Changing a minibinder's side chains against the Grb2 SH2 domain

The target was the SH2 domain of growth factor receptor-bound protein 2 (Grb2), a signalling adaptor that recognizes phosphorylated tyrosines. The site ran across several strands and their neighbouring loops, with a basic, polar patch on one side and aromatic and aliphatic side chains beside it.

Target sequence: GGGWYYGRITRADAEKLLSNKHEGAFLIRISESSPGDFSLSVKCPDGVQHFKVLRDAQSKFFLWVVKFNSLNELVEYHRTASVSRSQDVKLRDM

Starting binder, a helical design of 83 residues: MTIQERYQAFERGSQLILRQLGMSAEEFRRRAERILEILAGVAQELAAEGRDDAPVSDEEVLAYFSDPDLKEIYRLGMREALQ

Computed backbone of the complex, before any changes:
């Protein structure tokens, strides 16, 4: 289920949690400086990377182009479509 | 304005321009979508640096554009959104 939502943890905490995990290991956390926003932290081949979960004018969630009505839908989509444009990184549960 | 606020502003402003302009709606929409994609890319670059929640200037954002036509459309859309 919702084993990937870590709430209010820091960027540094996310890095510690993910640094020794397999590629694609990830979590969603609340942004440190913008509490209404979320960040996606992912173990990539070159270390833990952080993505902003964007909101458009209709409050849909997205990373790049494809829009979602919920964080869960965003996560599920990115299990099969890379979160990164420079590397092929798909989300996998820790 | 943060990068996300700029994304949302351009999204609004581009719709206002689309209604006012005589050019092909399809052509304009494709260019506006390219701009929105660039802005999402800027957001992810800033997130990698931990700066995605901080204000960013138009000048810094425009540095990510290589196409002068898209720069001009971005400027116009932002101006329309902020009037």
């Amino acid at each position: 289920g919702g084993g990937w939502y870590y709430g209010r943890i820091t960027r540094a905490d996310a890095e510690k949690l993910l640094s020794n995990k397999h590629e694609g290991a990830f979590l969603i956390r609340i942004s440190e400086s913008s509490p209404g926003d979320f960040s996606l932290s992912v173990k990539c081949p070159d270390g833990v990377q952080h993505f902003k979960v964007l909101r458009d004018a209709q409050s849909k969630f997205f990373l790049w182009v494809v829009k979602f009505n919920s964080l869960n839908e965003l996560v599920e989509y990115h299990r099969t479509a890379s979160v990164s444009r420079s590397q092929d990184v798909k989300l996998r549960d820790m | 304005m943060t990068i996300q606020e700029r994304y949302q502003a351009f999204e609004r402003g581009s719709q206002l321009i689309l209604r006012q302009l005589g050019m092909s709606a399809e052509e304009f929409r494709r260019r506006a979508e390219r701009i929105l994609e660039i802005l999402a890319g800027v957001a992810q670059e800033l997130a990698a640096e931990g700066r995605d929640d901080a204000p960013v200037s138009d000048e810094e954002v425009l540095a990510y554009f290589s196409d002068p036509d898209l720069k001009e459309i971005y400027r116009l859309g932002m101006r329309e959104a902020l009037q």

All structures and outcomes described here were predicted by a model, and none was verified experimentally. The binder's first helix lay near target Arg55 and Asp56, its second helix crossed target Phe51, Leu54 and Trp64, and the following loop met target Lys52. Each candidate was made from the best design so far and compared with it.

The first candidate combined E11K and E37Y. Binder Glu11 had hydrogen-bonded to the backbone of target Ala57, close to the like-charged Asp56, while binder Glu37 had rested on target Val65. Predicted affinity was far lower. The model could not place the binder reliably, so the cause was unclear, and both changes were dropped.

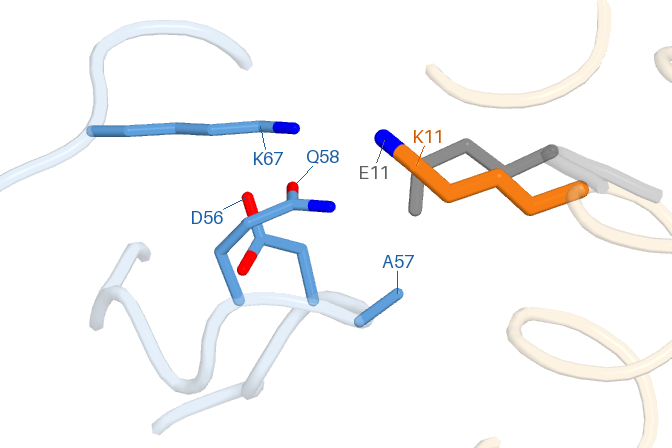
E11K near target Asp56, Ala57 and Lys67, with the old side chain in gray, the new one in orange and target residues in blue. Dashes in these pictures mark polar contacts in a single prediction; the discussion ignores those that don't recur across predictions.

Next came Q8H and D52W. Binder Gln8 had touched target Asp56 and hydrogen-bonded to the Arg55 backbone, and binder Asp52 had formed a salt bridge with target Lys52. By the model, this candidate was much less likely to bind. No dependable arrangement emerged. Replacing the lysine's charged partner with a bulky, neutral ring was a plausible cause.

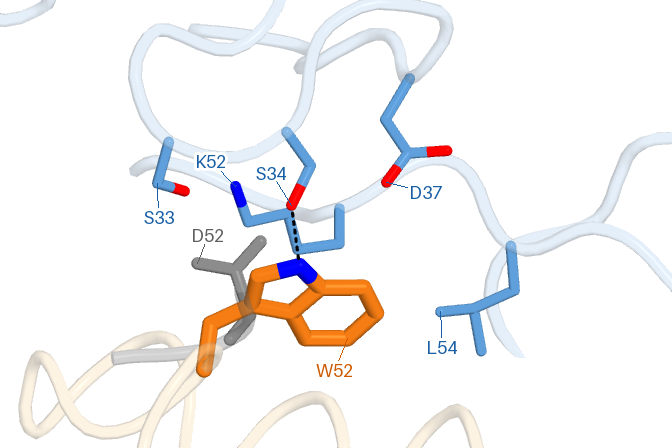
D52W beside target Ser33, Asp37, Lys52 and Leu54.

E37Q and G50D altered binder Glu37, which lay against target Val65, and the binder's loop residue Gly50, which only grazed target Arg11. Predicted affinity was essentially unchanged, and the starting design was retained. Gln37 kept the valine contact, and Asp50 formed a salt bridge with the arginine. That attraction may have been offset by the cost of shedding water or losing a flexible glycine.

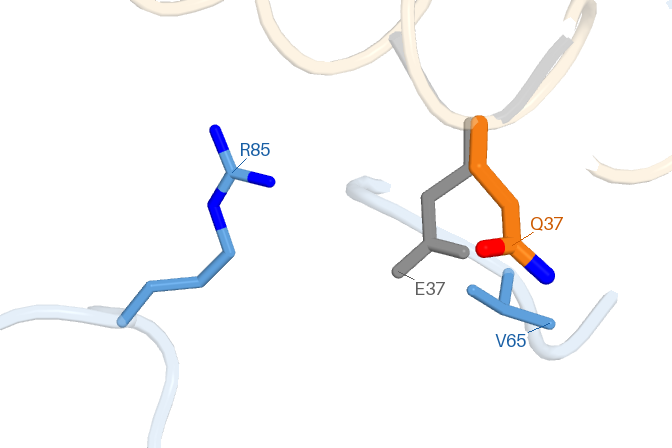
E37Q with target Val65 and Arg85.

Y7W and A47Y enlarged two side chains. Binder Tyr7 had contacted target Asp56 and Phe62, while binder Ala47 had sat against target Phe51 and Lys52, its backbone hydrogen-bonded to Arg11. The modelled interaction became much weaker. Trp7 additionally reached target Lys67, and Tyr47 hydrogen-bonded to target Arg29 and Ser39, but binder Gln4 and Glu11 lost their bonds to target Asp37 and Ala57. Accommodating the larger rings may have shifted the first helix.

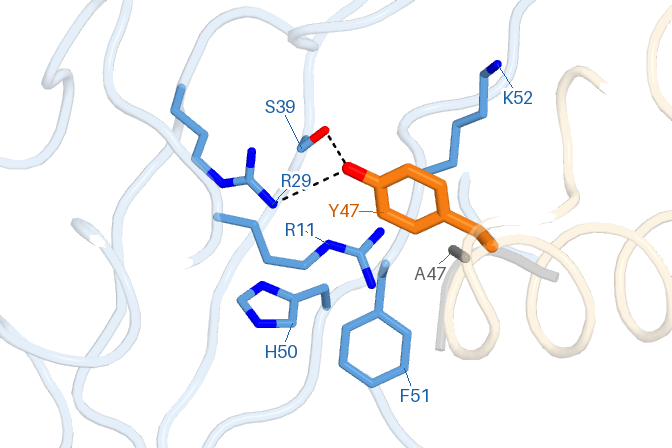
A47Y among target Arg11, Arg29, Ser39, His50, Phe51 and Lys52.

Another candidate carried Q8L and D58L. Binder Gln8 had engaged the target's Arg55 backbone and Asp56, whereas binder Asp58, in the third helix, had no lasting target contact. Predicted affinity was higher, and this became the best design so far. Leu8 stayed against target Asp56 without the hydrogen bond, and binder Gln4 lost touch with target Asp37 and Lys52. The contacts did not explain the gain, though leucine's preference for helices might have steadied the binder.

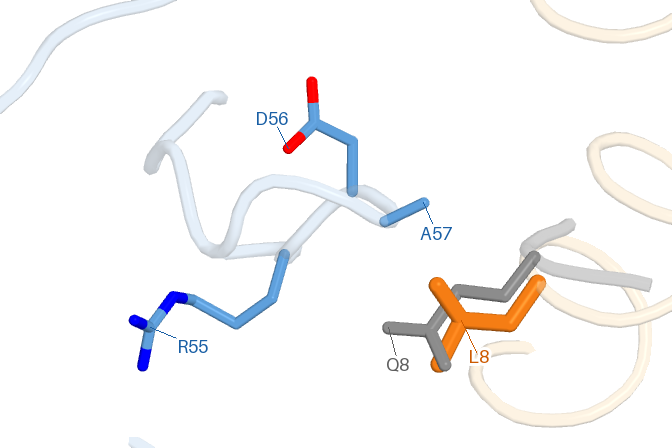
Q8L next to target Arg55, Asp56 and Ala57.

With both leucines carried forward, E11M and D53Q neutralized two acids. Binder Glu11 had contacted target Ala57 near Asp56. Binder Asp53, close to target Asp37, had hydrogen-bonded to target Ser31 and paired with Lys52. The result was a far poorer predicted binder, with no trustworthy placement. Any relief from like-charge repulsion was probably outweighed by the loss of favourable polar contacts.

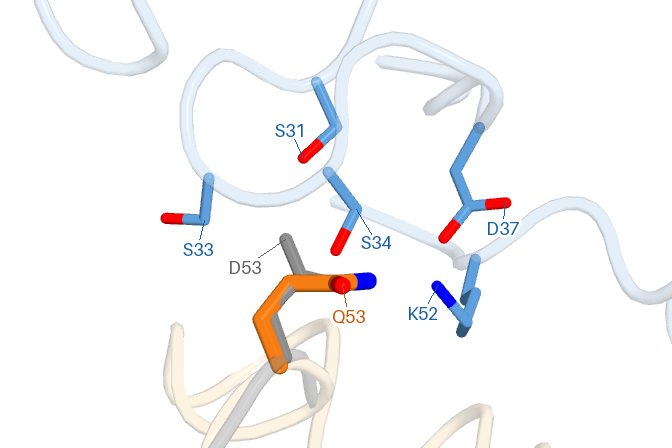
D53Q, overlaid on the earlier design's pose, with target Ser31, Ser33, Asp37 and Lys52.

A43V and G50E changed binder Ala43, which touched target Leu54, and binder Gly50, at the fringe of target Arg11. The pair was expected to reduce affinity sharply. Val43 also reached target Lys52 and Glu50 formed a salt bridge with the arginine, but binder Gln4 and Tyr7 lost their hold on target Arg55 and Asp56. The added bulk at position 43 may have pushed the first helix away.

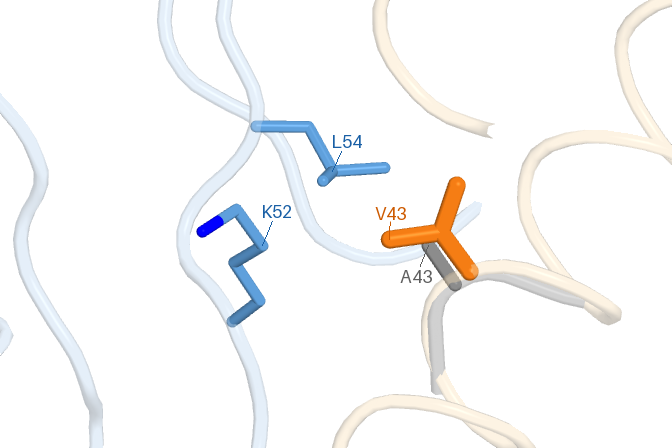
A43V facing target Lys52 and Leu54.

Q44N and A48E both fell in the second helix. Binder Gln44 had lain against target Phe51 and Trp64 while hydrogen-bonding to the backbones of Lys52 and Leu63, and the backbone of binder Ala48 had bonded to target Arg11. Predicted affinity dropped steeply. Glu48 preserved that bond, but Asn44 kept only the tryptophan contact. Shorter by one methylene, asparagine probably could not deliver its amide to the target's backbone.

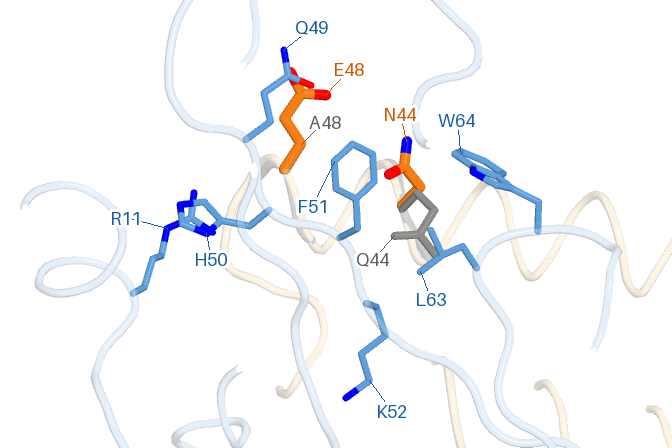
Q44N and A48E with target Arg11, Phe51, Lys52, Leu63 and Trp64.

A48F and D52L put hydrophobic groups where binder Ala48 had met target Arg11 and binder Asp52 had paired with target Lys52. The model made this candidate far less likely to bind. Phe48 scarcely reached the arginine, Leu52 touched the lysine without a salt bridge, and the first helix lost contacts with target Arg55 and Asp56. Nonpolar contact seemed a poor substitute for polar bonds to these basic residues.

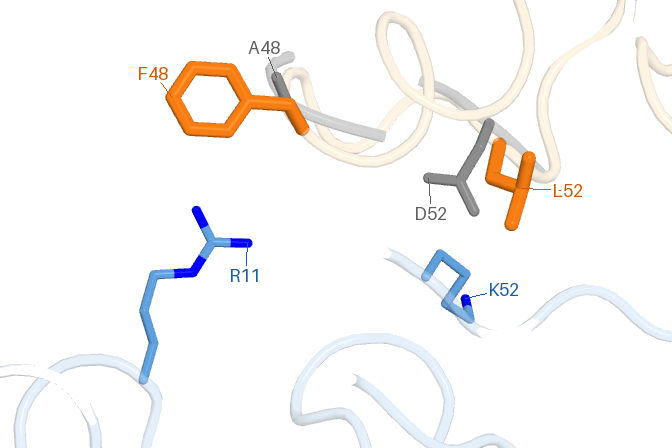
A48F and D52L near target Arg11 and Lys52, with the old binder overlaid on the new pose.

Q4T was tested with V61I. Binder Gln4 had contacted target Leu54 and Arg55, hydrogen-bonding to the latter's backbone, while binder Val61 had no persistent target contact. The modelled interaction weakened greatly. Thr4 merely brushed target Lys52 and Leu54, and Ile61 stayed out of the interface. Threonine was probably too short for the backbone bond, although an effect of Ile61 on the fold remained possible.

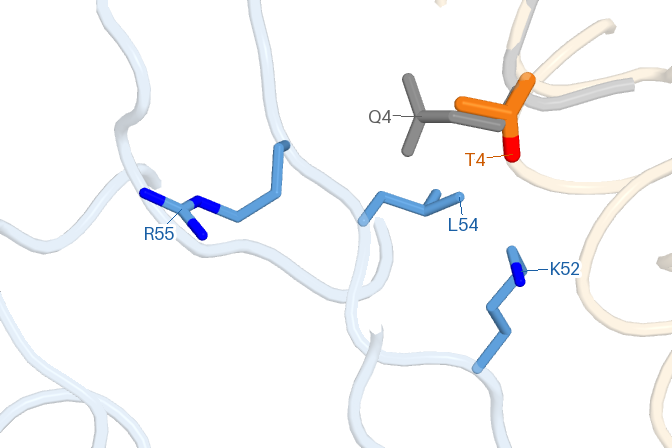
Q4T alongside target Lys52, Leu54 and Arg55.

A43L and A48Y replaced the binder alanines that met target Leu54 and Arg11, respectively. This was a much poorer predicted binder. Leu43 added contact with target Lys52, and Tyr48 leaned on target Gln49 without the bond to Arg11. Binder Gln4, Tyr7 and Ala47 all lost contacts, suggesting that the larger side chains prevented a close fit.

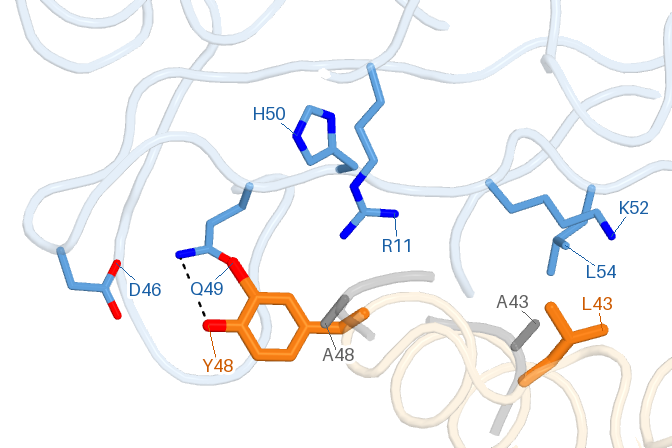
A43L and A48Y with target Arg11, Gln49, Lys52 and Leu54.

Q4T and A48Y were then combined, at binder positions that had hydrogen-bonded to target Arg55 and Arg11. Together they were expected to reduce affinity greatly. Tyr48 touched target Gln49 and this time kept its backbone bond to Arg11, but Thr4 made only glancing contacts and binder Glu11 no longer nestled against target Ala57. A loosened first helix was again a likely contributor.

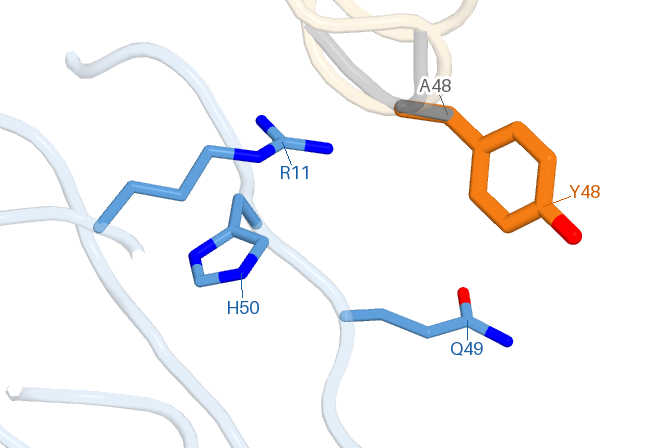
A48Y near target Arg11, Gln49 and His50.

D69E and M78I lay in the binder's fourth helix, where neither Asp69 nor Met78 had consistently touched the target. The modelled interaction got stronger, and both changes joined the best design so far. Glu69 and Ile78 also lay outside the interface, so contacts offered no explanation. Glutamate favours helices more than aspartate does, and isoleucine might have altered internal packing, but neither change was tested alone.

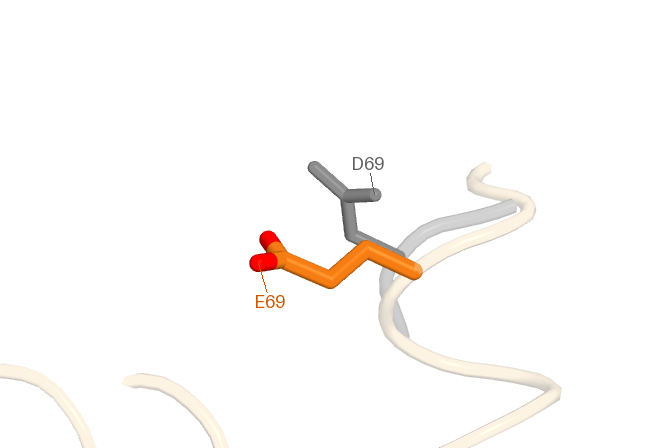
D69E on the binder, with no target residue near enough to be drawn.

On that design, A43L and D52N changed binder Ala43, against target Leu54, and binder Asp52, the partner of target Lys52. Binding became far less likely, according to the model, which found no reliable pose. Asparagine roughly preserves aspartate's shape, so the missing charge may have mattered, but A43L had already appeared in a poor candidate.

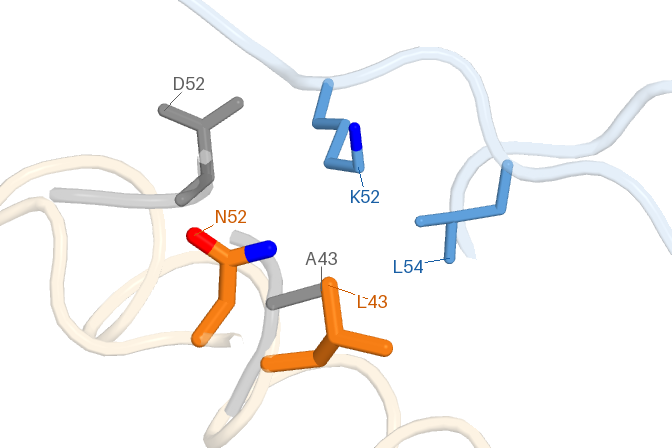
A43L and D52N beside target Lys52 and Leu54.

A43F and Q44L changed adjacent binder residues: Ala43 had touched target Leu54, and Gln44 had bridged the target backbone at Lys52 and Leu63. Predicted affinity was much lower. The binder adopted a different pose, with Phe43 against target Gln49 and Phe51 and Leu44 against target Ser86. Added bulk and the loss of the hydrogen-bonding amide probably disfavoured the original fit.

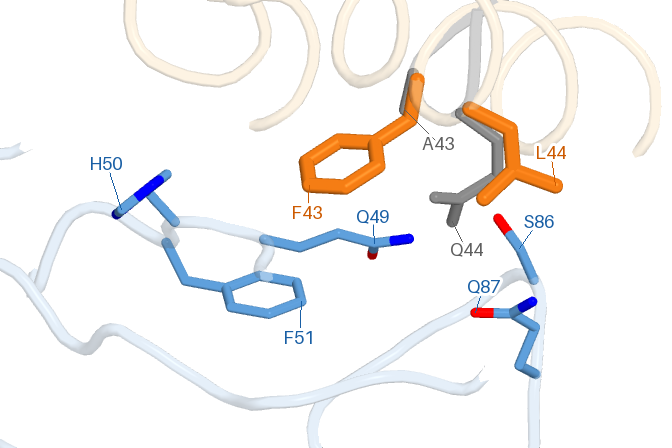
A43F and Q44L near target Gln49, Phe51 and Ser86, with the old binder overlaid on the new pose.

L8V and A43Y altered binder Leu8, resting on target Asp56, and binder Ala43, resting on target Leu54. A far weaker modelled interaction followed. Val8 added contact with target Ala57 and Tyr43 with target Lys52, but binder Ala47 came away from target Phe51 and Lys52. The ring may have propped up the second helix, consistent with the poor showing of other enlargements at position 43.

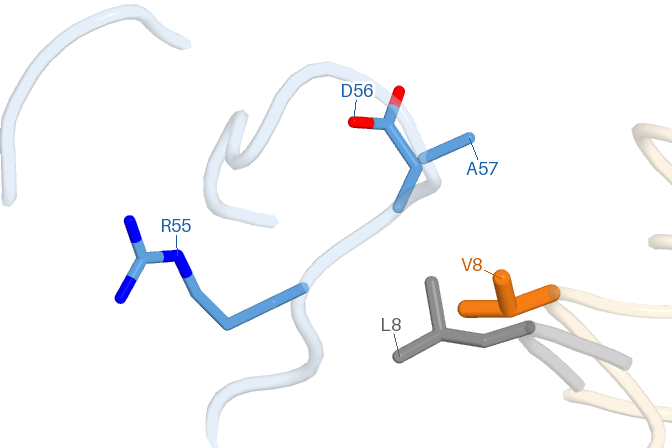
L8V with target Arg55, Asp56 and Ala57.

Q4Y and D52A replaced binder Gln4, bonded to the target's Arg55 backbone, and binder Asp52, paired with target Lys52. A large reduction in affinity was predicted, and the binder's placement became uncertain. Alanine cannot form the salt bridge and tyrosine lacks glutamine's amide, so either change could have been responsible.

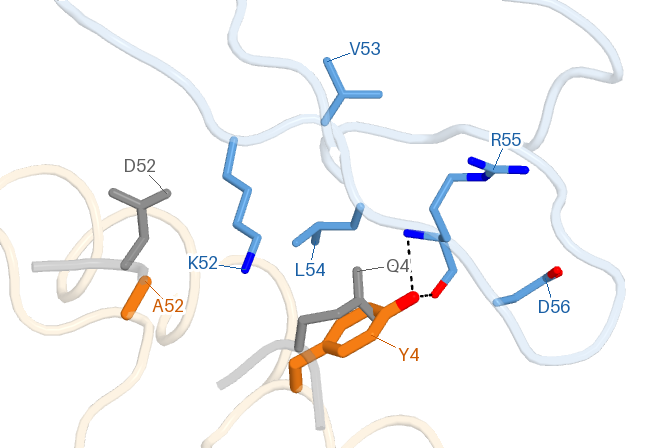
Q4Y and D52A with target residues Lys52 through Asp56.

The best design overall carried Q8L, D58L, D69E and M78I. It was a far better predicted binder than the starting design, and its interface was modelled with confidence.

Final sequence: MTIQERYLAFERGSQLILRQLGMSAEEFRRRAERILEILAGVAQELAAEGRDDAPVSLEEVLAYFSDPELKEIYRLGIREALQ

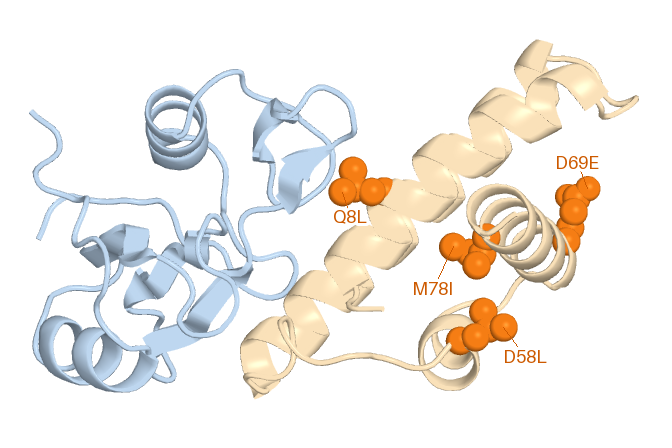
The final complex, with the target in pale blue, the binder in pale orange and the side chains that differ from the start as orange spheres.

Against this target, the predictions favoured polar groups of the right reach and charge. Glutamines at binder positions 4 and 44 reached the target's backbone, with Gln44 also lying against target Phe51 and Trp64. Aspartates at binder positions 52 and 53 paired with target Lys52, and Asp53 also bonded to target Ser31 and Ser33. Along the first helix, binder Tyr7, Leu8 and Glu11 covered the target's Asp56, Ala57 and Phe62.

The predictions also favoured alanine at binder positions 43, 47 and 48, where the second helix approached target Leu54, Phe51 and Arg11. They argued against enlarging those alanines, replacing the two glutamines, or removing the acids at binder positions 11, 52 and 53, even when new contacts appeared. Because changes came in pairs, the evidence was firmest where different replacements repeatedly fared poorly, as at binder positions 43 and 52. The predicted gains left all these anchors in place and mostly involved helical positions outside the interface.